# Side-chain replacements in a nanobody against a HicB family antitoxin

The starting design was a nanobody (VHH) of 117 residues, modelled against a HicB family antitoxin from a type II toxin-antitoxin system of Acidobacteriota. The target sequence may represent only one domain of that protein.

Target: MKNHVFNIVVEEDEHEDGRPAFRAYCPALESMGAATWGDTREEAIKHIGEVLHIIVDELSEEGKEIPPDALISSTRSSAVSVSV

Starting design: QVQLVESGGGLVQPGGSLRLSCAASRSLTSSTQVGWYRQAPGKERESVASHGGGGFTGYADSVKGRFTISRDNAKNTVYLQMNSLKPEDTAVYYCTTIDFDRGTSSWGQGTQVTVSS

Residues are numbered sequentially along each chain, without an antibody numbering scheme. All structures and effects described here are unverified predictions from a computational model.

The nanobody initially sat across helices and strands of the target. In CDR3, Ile98 and Phe100 lay against the target helix bearing His47, Glu50 and Val51, and Ser105 hydrogen-bonded to its Glu58. On the strands, the binder's Gln33 hydrogen-bonded to Thr36 and its Phe56 rested on Trp37. Framework residues Tyr37, Arg45 and Trp107 met the target between Ser31 and Gly33. Each design below was made from, and compared with, the best sequence so far, called the parent sequence.

1. The binder was changed from Gly103 to Ser in CDR3, where the glycine had grazed the target's Ile54. The predicted outcome was essentially no change in binding, and the parent sequence was retained. Serine made the same marginal contact, so its hydroxyl apparently found nothing useful to do.

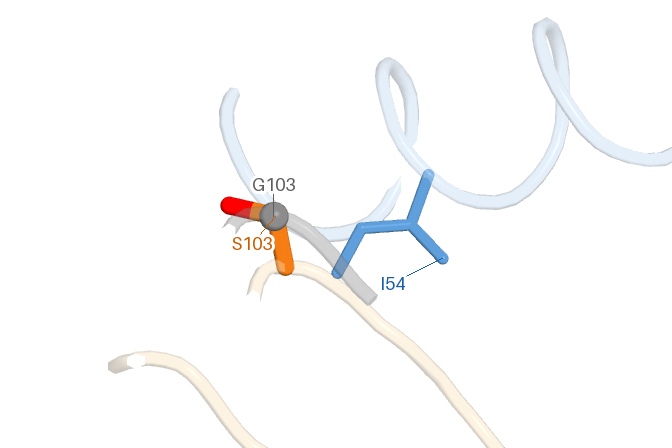
Gly103 to Ser near the target's Ile54, with the old side chain gray, the new one orange and target residues blue. Only one of the repeated predictions is pictured each time, with dashes for its possible hydrogen bonds; the text goes by what most predictions agree on, which may be fewer bonds.

2. Val34 of CDR1, which had no consistent contact with the target, was replaced by Met. Judged against the parent sequence, the computed effect was neutral, and the replacement was dropped. The longer side chain did not engage the target either.

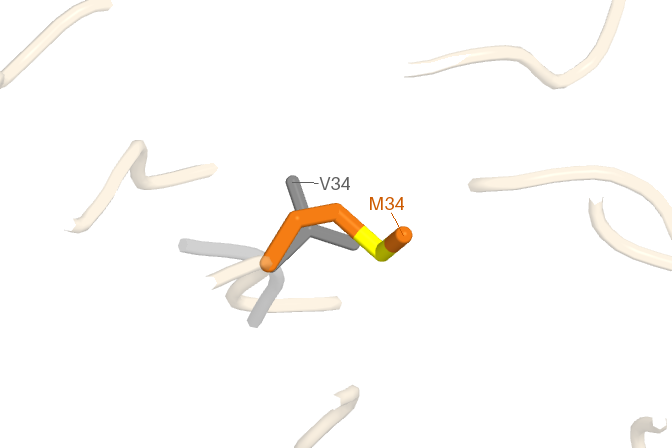
Val34 to Met, with no target residue close enough to be drawn.

3. Thr57 to Ser removed a methyl group from a CDR2 residue that had brushed the target's Glu16. The model suggested little difference to binding, so threonine stayed. Serine skimmed the target's Glu14, His15 and Glu16, probably too lightly to matter.

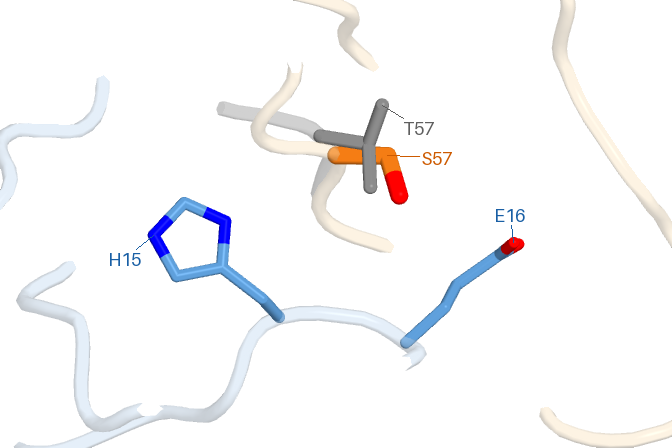
Thr57 to Ser beside the target's His15 and Glu16.

4. Thr57 to Val exchanged the hydroxyl for a methyl at the same glancing contact with the target's Glu16. Predicted affinity was neither gained nor lost, and the parent sequence stood. Valine sat more firmly against Glu16, but the tolerance of all these small side chains suggested that the position contributed little.

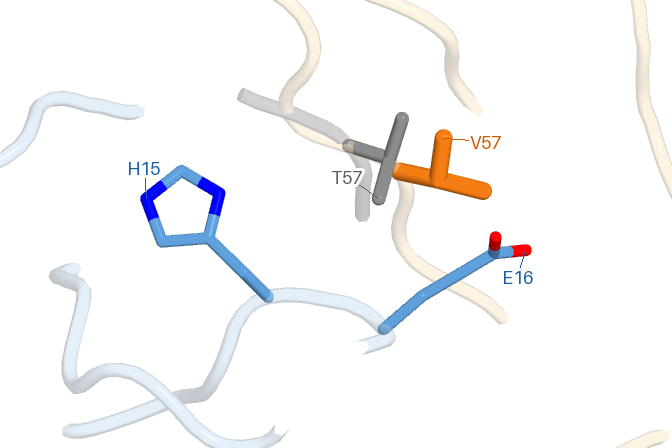
Thr57 to Val beside the target's His15 and Glu16.

5. Gly103 to Pro placed a rigid residue where glycine had just reached the target's Ile54. The modelled outcome was again no real change, and glycine was kept. Proline stayed at the fringe of Ile54, and the loop evidently did not depend on glycine's flexibility.

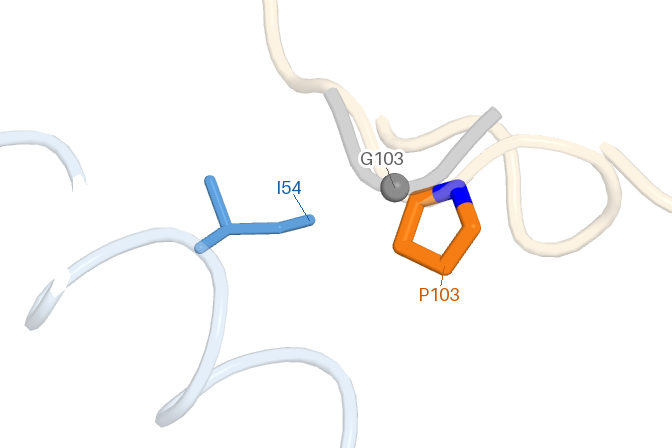
Gly103 to Pro near the target's Ile54.

6. Phe100 to Tyr added a hydroxyl to the CDR3 ring that lay against the target's His47, Glu50 and Val51. The expected effect on binding was neutral, and the replacement was not adopted. Tyrosine preserved those contacts and hydrogen-bonded to the target's Thr36, while the binder's Arg45 settled against Ser31. The new bond may only have repaid the cost of taking the hydroxyl out of water.

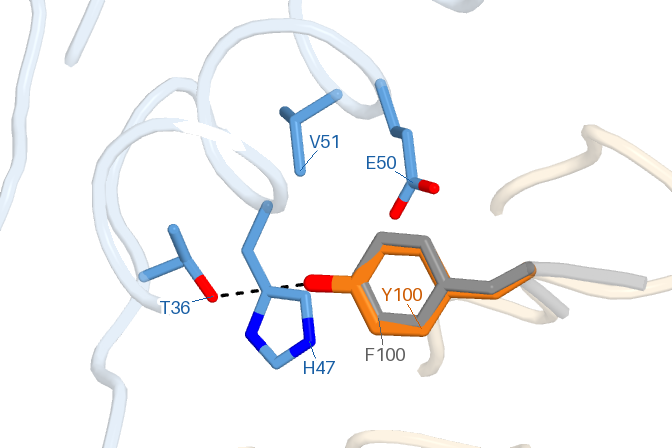
Phe100 to Tyr among the target's Thr36, His47, Glu50 and Val51.

7. Tyr59 to Asp put a short acidic side chain in place of a CDR2 ring that had lightly touched the target's Glu16. This was predicted to improve binding, and the design became the parent sequence. Aspartate made no lasting contact, but the binder's Phe56 now reached the target's Glu14, and its Ser105 reached Ile54. The benefit was probably indirect, through a small shift in how the nanobody sat.

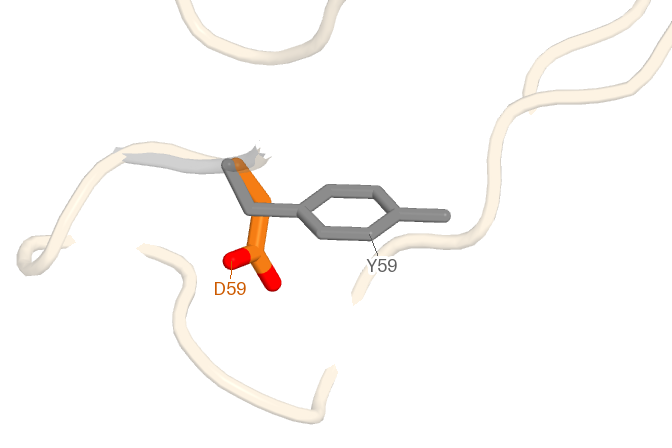
Tyr59 to Asp, with the old binder laid onto the new pose and no target residue close enough to be drawn.

8. Phe100 to Leu removed the aromatic ring from the target's His47, Glu50 and Val51. Computed affinity was lost as a result, and phenylalanine was retained. Leucine reached only His47. The binder's Arg45 also lost a salt bridge to the target's Glu62, and its Phe56 parted from Glu14. In this parent sequence, the smaller side chain seemed to leave the helix poorly covered.

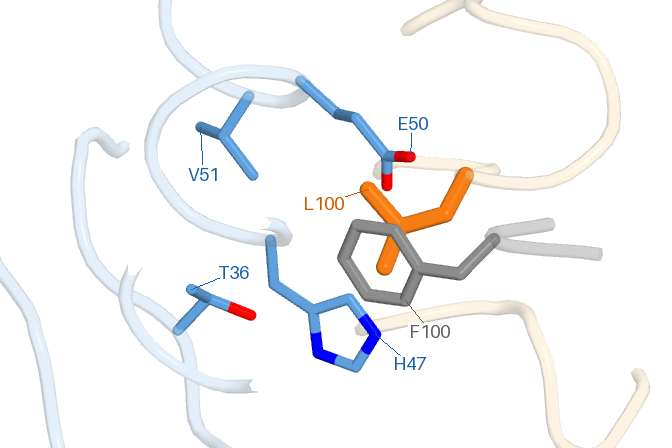
Phe100 to Leu among the target's Thr36, His47, Glu50 and Val51.

9. Ser50 to Ala and Gly52 to Ser were made together in CDR2, where Ser50 had rested on the target's Trp37 and Gly52 had grazed it. The predicted outcome was a decline, and both were discarded. Ala50 still met Trp37, whereas Ser52 had no stable partner. These small differences did not explain the result, and neither replacement could be blamed individually.

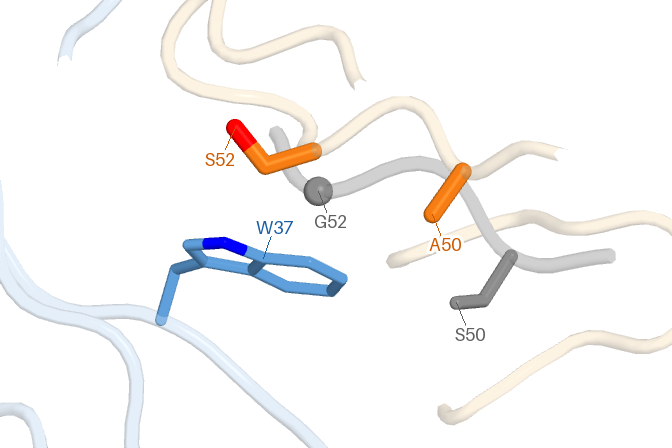
Ser50 to Ala and Gly52 to Ser near the target's Trp37.

10. Phe56 to Leu altered a CDR2 residue that had contacted the target's Glu14, His15, Ala21 and Trp37. The modelled effect was an improvement, and leucine was carried forward. It kept His15 and Trp37, gave up Glu14 and Ala21, and reached Asp13. A compact, branched hydrophobic group may have fitted this strand surface better than a flat ring.

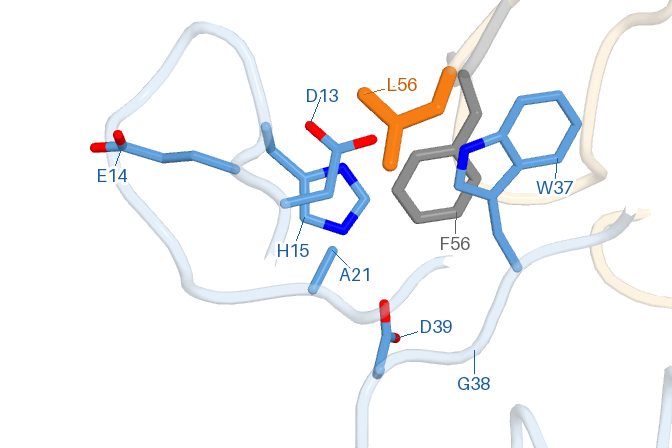
Phe56 to Leu among target residues including Asp13, Glu14, His15, Ala21 and Trp37.

11. Gly103 to Pro was made in the new parent sequence, where the glycine lay just within reach of the target's Glu50. In the model it made no appreciable difference to binding, and it was set aside. Proline pressed more closely on Glu50, but a nonpolar ring probably had little to gain from this acidic neighbour.

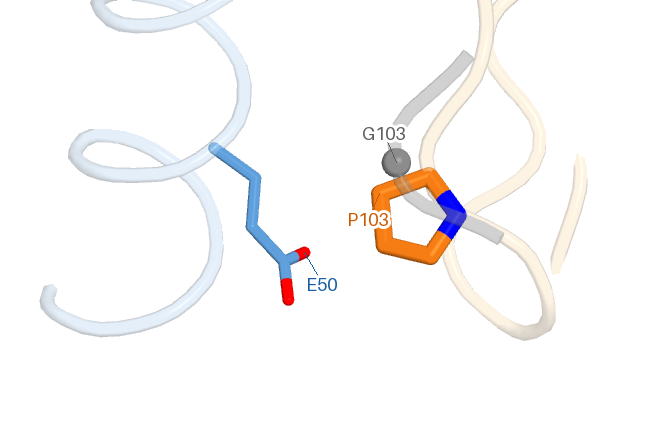
Gly103 to Pro beside the target's Glu50.

12. Gly54 to Trp introduced a bulky side chain at a CDR2 residue whose backbone had hydrogen-bonded to the target's His15. A large amount of predicted affinity was lost, and glycine stayed. Tryptophan lay against the target's His15 and His47, but the backbone bond disappeared, as did a hydrogen bond from the binder's Trp107 to the target's Glu58. The close approach of this loop probably depended on glycine's small size or backbone freedom.

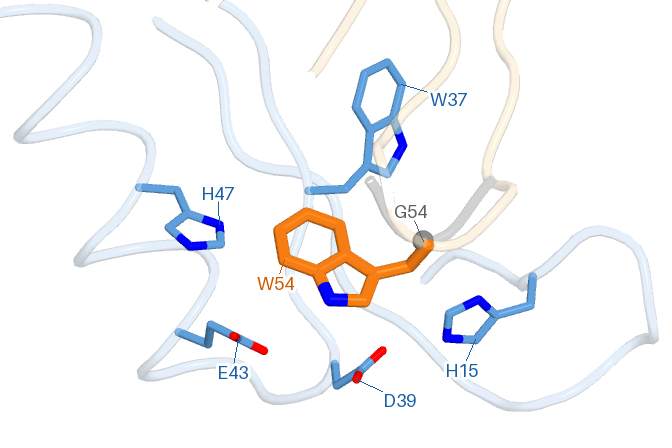
Gly54 to Trp among the target's His15, Trp37, Asp39, Glu43 and His47.

13. The next change was Ser105 to Arg in CDR3, where serine had been resting on the target's Ile54. The computed outcome was stronger binding, and this design became the parent sequence. Arginine retained Ile54 and formed a salt bridge with the target's Glu58, although the binder's Tyr37 lost contact with Gly33. Arginine likely suited this helix because its aliphatic stem could cover the isoleucine while its charged tip met the glutamate.

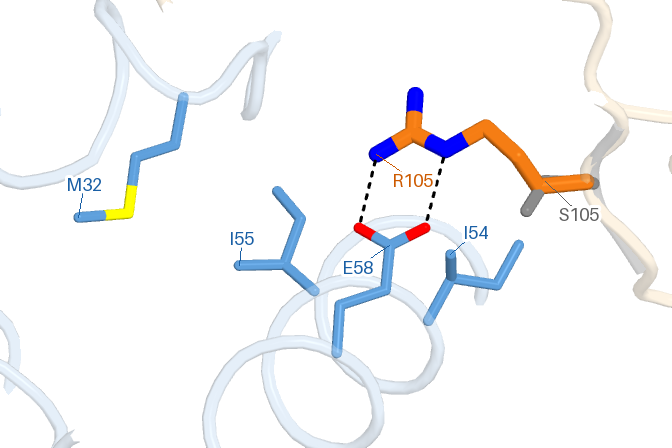
Ser105 to Arg near the target's Met32, Ile54, Ile55 and Glu58.

14. Gly54 to Arg was combined with Leu56 to Gln. The glycine backbone had bonded to the target's His15, and the leucine had contacted Asp13, His15 and Trp37. The predicted effect was a reduction in binding, and neither was kept. Arg54 touched His15 and formed salt bridges with the target's Asp39 and Glu43, but the backbone bond was gone, and Gln56 retained only Trp37. The new charge pairs apparently could not offset these losses, though either replacement might have been responsible.

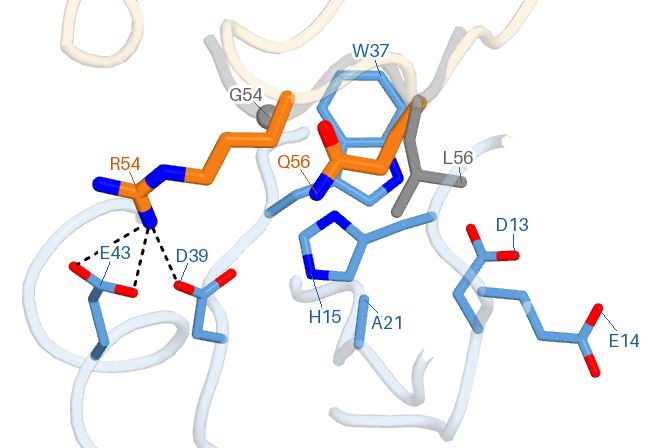
Gly54 to Arg and Leu56 to Gln among target residues including Asp13, His15, Trp37, Asp39 and Glu43.

15. Ser50 to Phe was combined with Phe100 to Leu. The serine had lain on the target's Trp37, and the phenylalanine on His47, Glu50 and Val51. The pair was predicted to improve binding, and both entered the parent sequence. Phe50 covered the target's Ala35 and Thr36, while Leu100 met Trp37 and His47. The binder's His51 gained packing and a hydrogen bond with the target's Glu16, and its Gly54 backbone bonded to Arg19, although its Trp107 lost the bond to Glu58. Since Leu100 alone had been unfavorable in design 8, the replacements may have been complementary, but Phe50 was never tested alone.

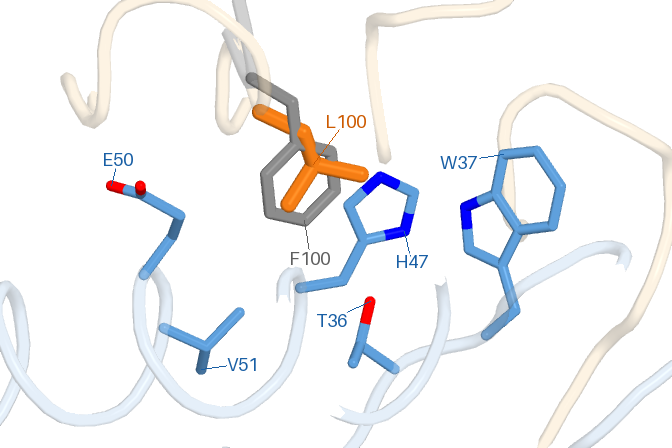
Phe100 to Leu among the target's Thr36, Trp37, His47, Glu50 and Val51.

16. Thr32 to Asp added a negative charge at a CDR1 position with no persistent target contact. Modelled affinity was lost, and threonine was retained. Aspartate also stayed clear of the target, but the binder's Phe50 moved from Thr36 to Trp37, and its His51 lost hold of Glu16. Restored links from the binder's Arg45 to Glu62 and from its Trp107 to Glu58 evidently did not compensate. The effect was presumably indirect, perhaps through loop shape or repulsion from the acidic target surface.

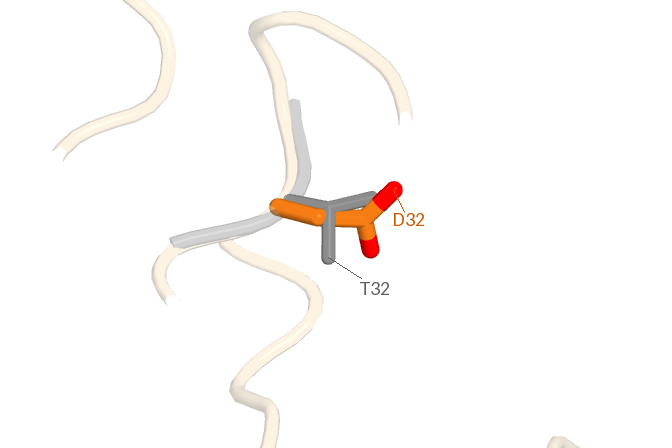
Thr32 to Asp, with no target residue close enough to be drawn.

The best sequence overall was design 15, carrying Ser50 to Phe, Phe56 to Leu, Tyr59 to Asp, Phe100 to Leu and Ser105 to Arg. It was predicted to bind far better than the starting design, with a confidently modelled interface.

Final design: QVQLVESGGGLVQPGGSLRLSCAASRSLTSSTQVGWYRQAPGKERESVAFHGGGGLTGDADSVKGRFTISRDNAKNTVYLQMNSLKPEDTAVYYCTTIDLDRGTRSWGQGTQVTVSS

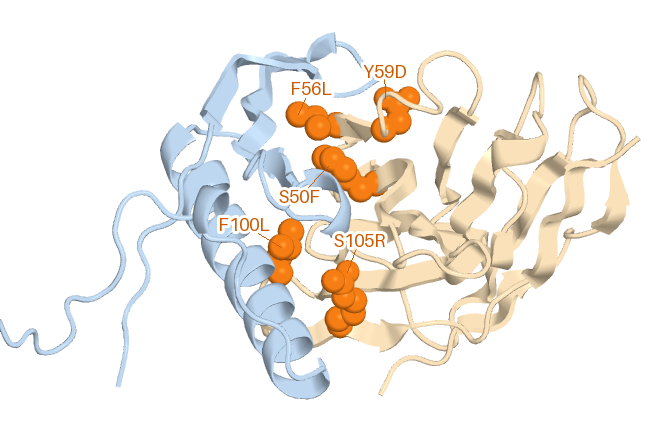
The whole final complex, with the target pale blue, the binder pale orange and side chains that differ from the start as orange spheres.

On the target's strands, the predictions favored hydrophobic side chains beside a closely fitting CDR2 backbone. Leu56 covered the target's Asp13, His15, Arg23 and Trp37, while the binder's Gly54 and Gly55 made backbone hydrogen bonds to the region of His15, Glu16 and Arg19. Phe50 on the target's Ala35 and Thr36 was favored together with Leu100 on Trp37 and His47. With serine at binder position 50, an aromatic ring at 100 was preferred.

Along the target's helix, the predictions favored Arg105, which paired with Glu58 and joined the binder's Ile98 in covering Ile54. The unvaried binder residues Gln33, Tyr37, Glu44, Ser47 and His51 supplied polar links to the target's Thr36, Met32, Lys64, Ser31 and Glu16, respectively. Away from direct contact, aspartate was favored at binder position 59 but disfavored at 32, and the replacements tried at 34, 57 and 103 offered no advantage. The predictions argued most strongly against bulk at binder position 54, where both designs that gained side-chain contacts lost the backbone bond to the target's His15.